Interviewer: The target is a DUF4440 domain-containing protein from Idiomarinaceae: MRYLLLAIAVLFSAAGTAQESVKETTTKAVEAFLYGASIGAPKAHDRFWAEELTYTSSSGERFGKDHLMSGMKDAKAKNPDNVKVWYGAEDIEVKQFGDTVVFNFTLTAEEEGKVTKYFYNTGVLVHRDGRWQAVNWNATKVP

The starting binder is a nanobody, numbered sequentially rather than by an antibody scheme: DVQLQASGGGSVQAGGSLRLSCVASQNVSSMKRIGWYRQVPGSQRERVALIHGSVAVAAGSVEGRFTISRDNAKNSIYLQMNNLKPEDSAVYYCRAVLGGTYWGQGTQVTVSS

The two are predicted to dock like this:
């Protein structure tokens, strides 16, 4: 009489449980913000900008989140059919330093189905409250 | 130029489901805005759903019933249509933006009572 010991090996497929990379999660956060900014949704700005934000605009102005949000206090999100300028991201480069990310990309401004302007953008993102938030942002117009 | 080939239309009873497909001649991951539109005779095309970057949104009239998605590996854009109603009967067009705007040839969806 032969006794066989069966070792039950539980194999977990890593493909079904793989964690998203920092590049993937920060890109999704920035793209969600760009969609919200394109439709003019104040909630997208409020979610993305950290309370300690320093923003340096392409026109050389510097301000914080409170100033930025005050300019849109009564705005309502547009129907996508009424959006005149769609903002997108290209050439994304991500550098991680612990819990902080430097997020570089080319912002595209699309008008009537064509990209008409480009801006070099640098953001500094932190992961807080289960999401990526920008604590520093700089935009430079590409001539 | 981008070429878009739409398919998956047909006839279905109310409450049924259909999945529309749109195969692109270029990599769909490079397309910044992707959408599905529909048109009944005598009307303008109306947006049914869009993808912008990683954000997918359905129009209010089909919210909760229609889902847009893309499969970059198959160069394909999909519209999953559930709980179909007679007012959903139309020609459905896929659309993509990559430097310019490109349209598929359309696929007919007919929903009977």
């Amino acid at each position: 009489m032969r006794y066989l010991l069966l070792a039950i090996a539980v194999l977990f497929s890593a493909a079904g449980t793989a964690q998203e990379s920092v590049k993937e999660t920060t890109t999704k956060a920035v793209e969600a913000f760009l969609y919200g900014a394109s439709i003019g949704a104040p909630k997208a700005h409020d979610r993305f900008w950290a309370e300690e934000l320093t923003y340096t605009s392409s026109s050389g102005e510097r301000f914080g989140k409170d100033h930025l949000m005050s300019g849109m206090k009564d705005a309502k999100a547009k129907n996508p059919d009424n959006v005149k300028v769609w903002y997108g991201a290209e050439d994304i480069e991500v550098k991680q330093f612990g819990d902080t990310v430097v997020f570089n990309f080319t912002l595209t401004a699309e008008e009537e189905g064509k990209v008409t302007k480009y801006f070099y953008n640098t953001g500094v993102l932190v992961h807080r409250d289960g999401r990526w938030q920008a604590v520093n942002w700089n935009a430079t117009k590409v001539p | 130029d981008v070429q878009l080939q739409a398919s998956g239309g047909g006839s279905v009873q109310a409450g049924g489901s259909l999945r529309l497909s749109c195969v692109a001649s270029q990599n769909v991951s490079s397309m910044k805005r992707i959408g599905w539109y529909r048109q009944v005779p005598g009307s303008q095309r109306e947006r049914v759903a869009l993808i912008h970057g990683s954000v997918a949104v359905a129009a209010g009239s089909v919210e909760g019933r229609f889902t847009i998605s893309r499969d970059n590996a198959k160069n394909s854009i999909y519209l999953q249509m559930n709980n179909l109603k007679p007012e959903d009967s139309a020609v459905y067009y896929c659309r993509a933006v990559l430097g310019g705007t490109y349209w598929g040839q359309g696929t007919q969806v007919t929903v009977s009572s």

How does it sit?

Designer: Its CDR2 loop lies against the target's E31, Y35 and W86. CDR1 reaches the target's E90 and E110, CDR3 lies by its G113, and framework R47 pairs with its D81. All structures and binding changes here are computed predictions, not measurements. Each round mutates the best design so far, the parent sequence.

Interviewer: Binder L50 rests on target P80, and V55 on target Y35. Would L50→T with V55→N help or hurt?

Designer: Hurt badly, by prediction. No reliable binding arrangement emerges. Polar replacements probably suit those rings poorly, though either mutation could be responsible.

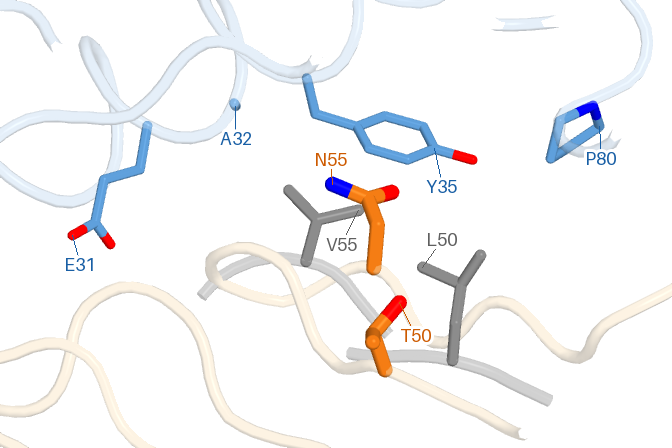
L50→T and V55→N near target Y35 and P80, with old side chains gray, new ones orange and target residues blue. Each close-up shows one of several predicted models, with close polar atoms joined by dashes; some don't hold up in repeat predictions, and the text doesn't count them.

Interviewer: Binder I34 has no stable contact, and G99 grazes target G113 and K114. Give me a call on I34→M with G99→N: keep, cut, or indifferent?

Designer: Keep; predicted binding improves, making this the parent sequence. Neither residue gains contacts, but binder G100 forms a backbone-to-backbone hydrogen bond with target G113, while K32 stops packing against target E90. CDR3 may settle more favorably.

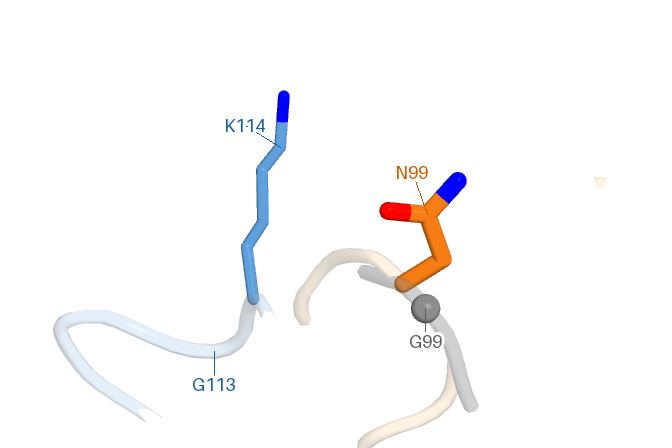
G99→N beside target G113 and K114.

Interviewer: Binder L50 touches target P80, and V97 touches target G113. Is L50→M with V97→I harmful or helpful?

Designer: Neither, apparently; predicted binding is about level, so the parent sequence stays. Both contacts persist, and M50 also reaches target W86. These hydrophobic swaps seem tolerated.

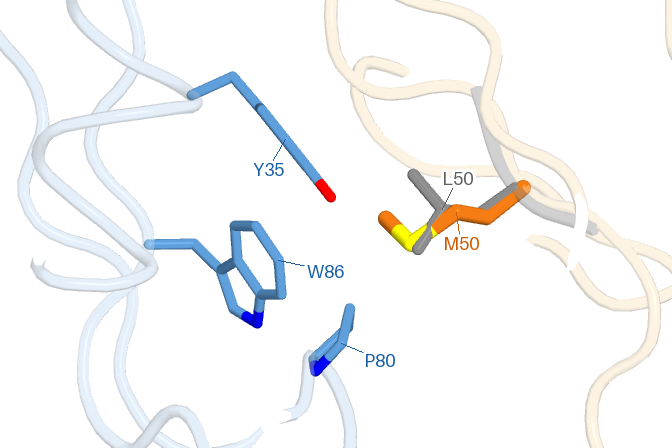
L50→M near target Y35, P80 and W86.

Interviewer: Binder H52 lies against target Y35 and W86 and hydrogen-bonds to its Y87 backbone; binder M34 has no lasting contact. Assess whether M34→L with H52→F damages binding.

Designer: It doesn't; modelled binding improves, and both carry forward. F52 gives up the hydrogen bond but meets the target's L34, Y35 and W86, a hydrophobic patch that plausibly suits phenylalanine. Binder Y37 gains a hydrogen bond to target D81, and R47 packs there too, though V97 leaves target G113. The binder's own L34 makes no consistent contact but could contribute indirectly.

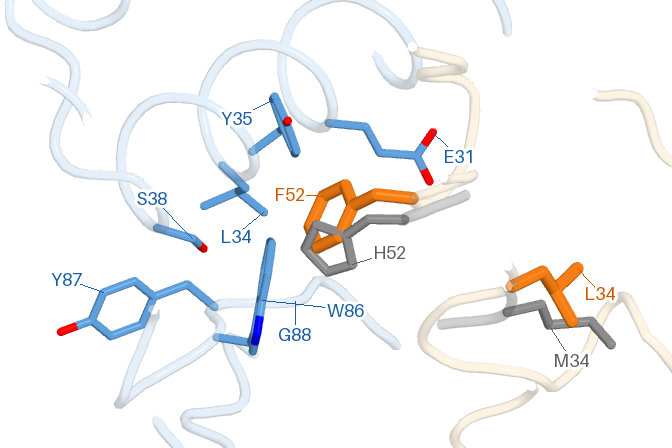
H52→F and M34→L, with target L34, Y35 and W86.

Interviewer: Binder R33 leans on target W86 and salt-bridges to its E110, F52 fills that patch, and G100 bonds to target G113. Could you tell me whether R33→M, F52→G and G100→S tend to improve or spoil binding?

Designer: They tend to spoil it severely in the predictions, leaving no trustworthy pose. Removing a charge pair and an aromatic ring together probably strips too much away.

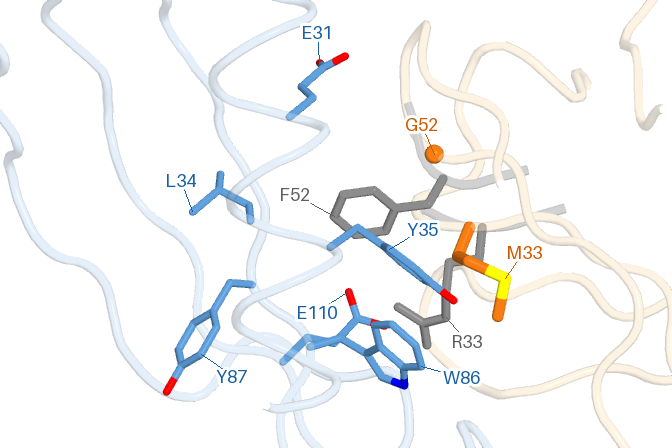
F52→G and R33→M near target Y35, W86 and E110.

Interviewer: Would F52→H, A56→T and N99→G help or hurt? Binder F52 occupies the hydrophobic patch, A56 has no stable contact, and N99 brushes target G113 and K114.

Designer: Hurt, with a large predicted loss. H52 recovers its bond to the target's Y87 backbone, but binder Y37 loses its bond to target D81. Undoing parts of both earlier gains is a likely cause, though T56 is not ruled out.

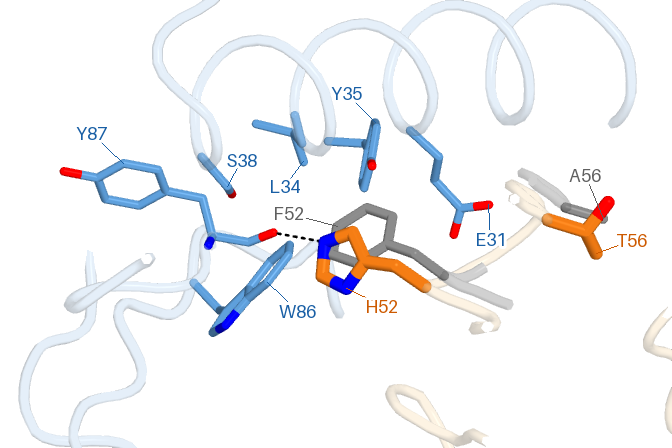
F52→H and A56→T, with target Y35, W86 and Y87.

Interviewer: With binder F52 on its patch and G100 bonded to target G113, call F52→Y plus G100→R: keep, cut, or indifferent?

Designer: Cut; computed binding worsens sharply. Y52 bonds to the target's Y87 backbone but loses its L34, and R100 loses target G113. Binder Y37 gains packing and R95 a salt bridge at target D81, while K32 and R47 lose their salt bridges. The added hydroxyl or the bulky arginine may shift the whole fit.

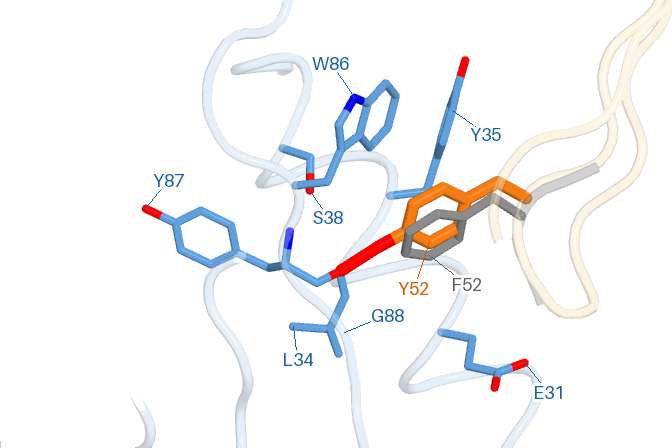
F52→Y among target L34, Y35, W86 and Y87.

Interviewer: Binder K32 now salt-bridges to target E90; A56 and T101 lack steady partners. Are K32→R, A56→T and T101→I harmful or helpful?

Designer: Helpful, the predictions suggest, and all three join the parent sequence. R32 keeps the bridge and reaches target V115. I101 settles against target E112 and G113, V97 regains target G113, and T56 stays unengaged. Arginine's reach and isoleucine's larger nonpolar surface could both contribute.

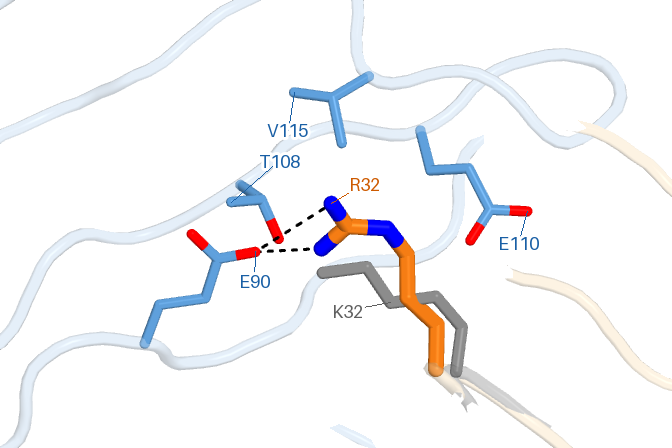
K32→R near target E90 and V115.

Interviewer: Binder R32 holds target E90 and V115, F52 now also touches target E31 and Y87, and G100 bonds to target G113. Assess whether R32→Y, F52→V and G100→A damage binding.

Designer: They do; predicted binding suffers. Y32 moves to target E31 and G88, and V52 retains only target Y35 and W86. A100 preserves the backbone bond, so the lost charge and reduced packing are likelier causes.

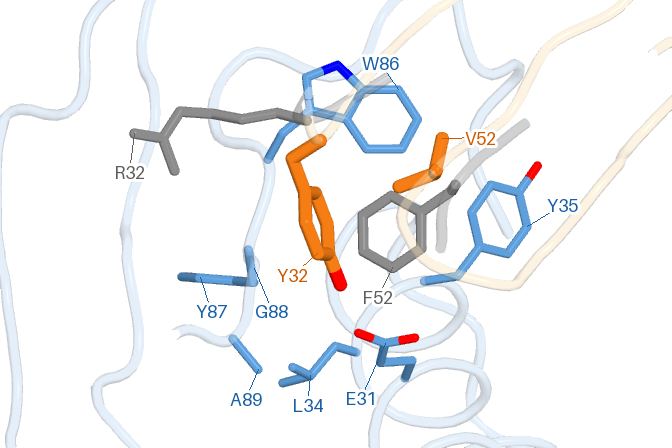
F52→V and R32→Y near target E31, Y35, W86 and G88.

Interviewer: Binder G53 skims target E31, and V57 sits on target Y35. Do G53→I and V57→F tend to improve or spoil binding?

Designer: They are expected to spoil it greatly. I53 presses on target E31 and F57 stays on its Y35, but L50 loses target P80, and F52 loses target E31 and Y87. Extra bulk may pry CDR2 out of position.

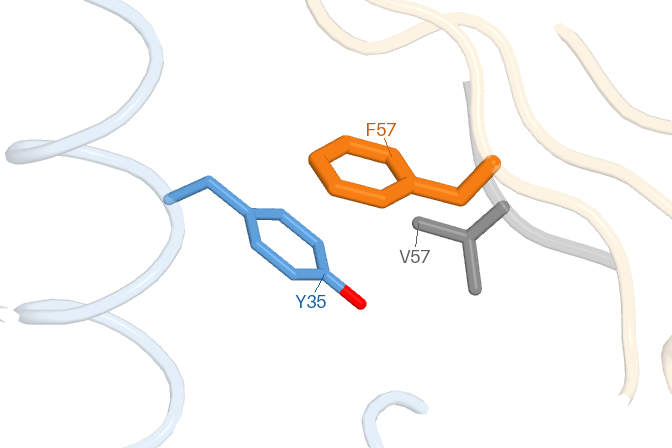
V57→F beside target Y35.

Interviewer: Binder R33 engages target W86 and E110, and F52 covers the patch around target Y35. Would R33→W with F52→L help or hurt?

Designer: Hurt heavily, as modelled, with no dependable pose. Tryptophan cannot make the salt bridge, and leucine lacks a flat ring; either might explain it.

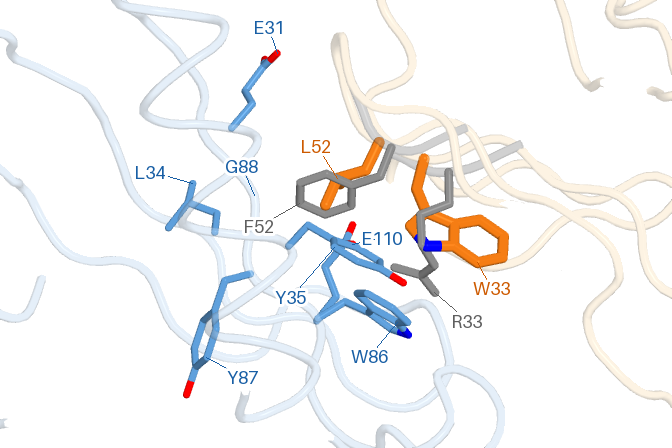
F52→L and R33→W near target Y35, W86 and E110.

Interviewer: Binder R32 contacts target E90 and V115, and I101 contacts target E112 and G113. Your call on R32→W with I101→V?

Designer: Cut; predicted binding falls steeply. W32 lies on target G88 and A89 instead, V101 only grazes target G113, and F52 loses target E31. The new packing apparently cannot offset those losses.

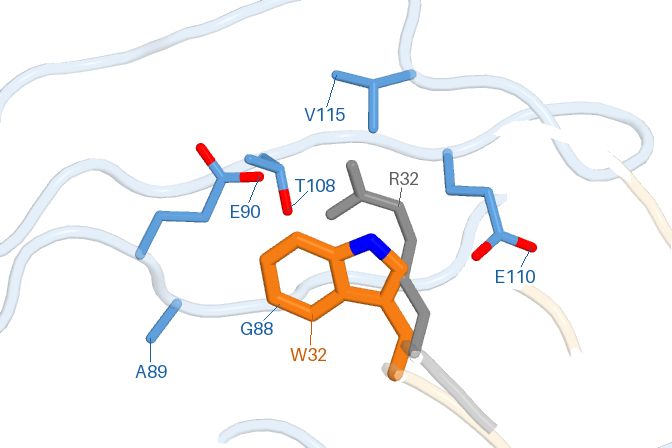
R32→W near target G88, A89, E90 and V115.

Interviewer: Is R32→K with N99→G harmful or helpful? Binder R32 has those same partners, and N99 lightly touches target G113 and K114.

Designer: Harmful, according to the predictions. K32 touches target E90 without a salt bridge and misses its V115. G99 gains a backbone bond to target G113, while F52 loses target E31. Positive charge alone may not suffice at 32, although the second mutation clouds that inference.

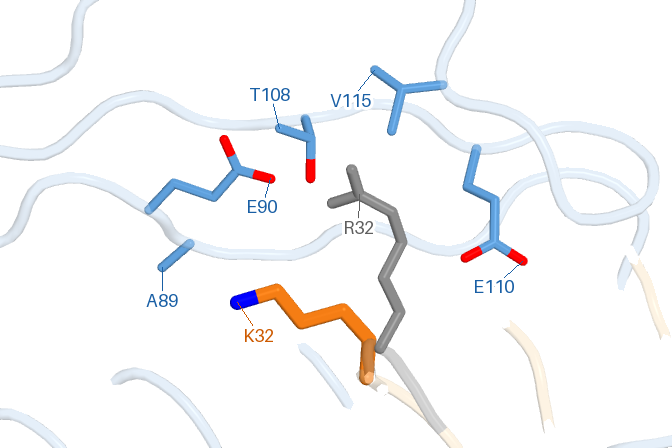
R32→K near target A89, E90 and V115.

Interviewer: Binder S54 touches target K28 and hydrogen-bonds to its E31 through backbone and side chain. V57 meets target Y35, and G100 bonds to target G113. Assess whether S54→I, V57→E and G100→D damage binding.

Designer: They do; computed binding declines. I54 loses the side-chain bond, E57 scarcely reaches target Y35 and P80, and F52 loses target Y87. D100 keeps its backbone bond and adds a salt bridge to target K114, but the CDR2 losses probably outweigh it.

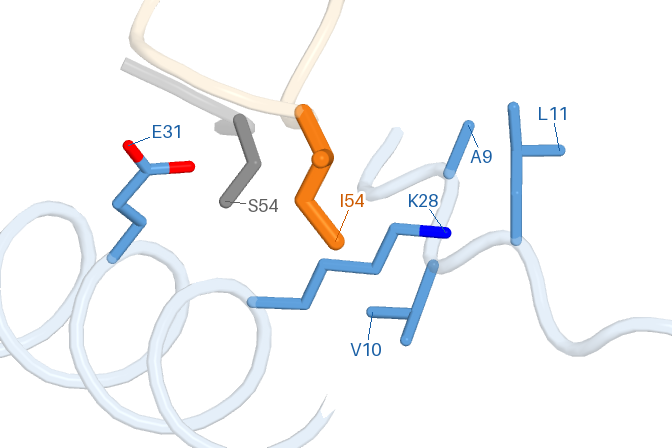
S54→I near target K28 and E31.

Interviewer: Binder R32 meets target E90 and V115, G100 bonds to target G113, and I101 rests on target E112 and G113. Do R32→G, G100→N and I101→L tend to improve or spoil binding?

Designer: They spoil predicted binding drastically. Without a credible pose, contacts cannot explain it, though losing arginine's salt bridge is one suspect.

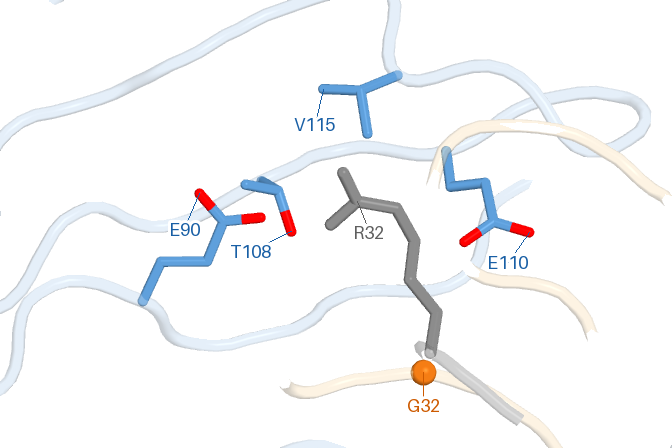
R32→G near target E90 and V115.

Interviewer: Binder S54 engages target K28 and E31, and V57 lies on target Y35. Would S54→Q with V57→W help or hurt?

Designer: Hurt, by a wide predicted margin. No convincing arrangement appears, perhaps because the larger side chains crowd CDR2.

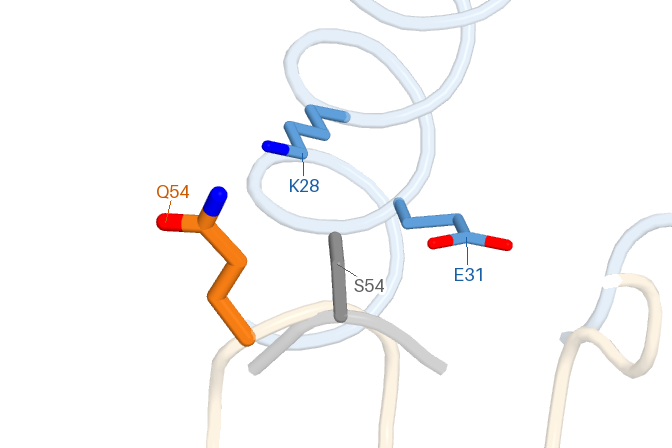
S54→Q beside target K28 and E31.

Interviewer: Which design comes out best?

Designer: The parent sequence from round eight, carrying K32→R, I34→L, H52→F, A56→T, G99→N and T101→I. It has a confidently modelled interface and is predicted to bind far better than the start: DVQLQASGGGSVQAGGSLRLSCVASQNVSSMRRLGWYRQVPGSQRERVALIFGSVTVAAGSVEGRFTISRDNAKNSIYLQMNNLKPEDSAVYYCRAVLNGIYWGQGTQVTVSS

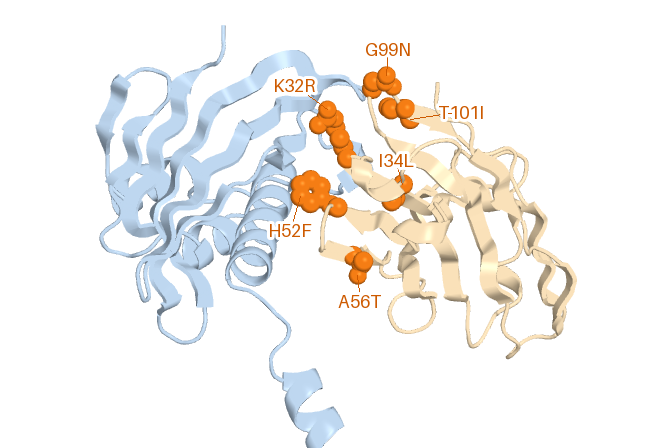
The final complex, with the target pale blue, the binder pale orange and side chains differing from the start as orange spheres.

Interviewer: What does this target want from a binder?

Designer: The mutations come in groups, so individual preferences are inferences. The predictions favor phenylalanine at binder 52 against target L34, Y35 and W86, flanked by modest hydrophobic residues at 50, 55 and 57. They favor compact G53 and S54 beside target E31, with serine supplying a hydrogen bond.

Around that center, they favor binder arginines at 32, 33 and 47, facing the target's acidic E90, E110 and D81, with binder Y37 also bonding to D81. In CDR3, they favor a backbone bond from 100 to target G113, and isoleucine at 101 against target E112 and G113. They count against removing the CDR1 arginines, shrinking F52 or making it polar, and putting bulky residues into CDR2 or polar ones in place of its hydrophobic contacts.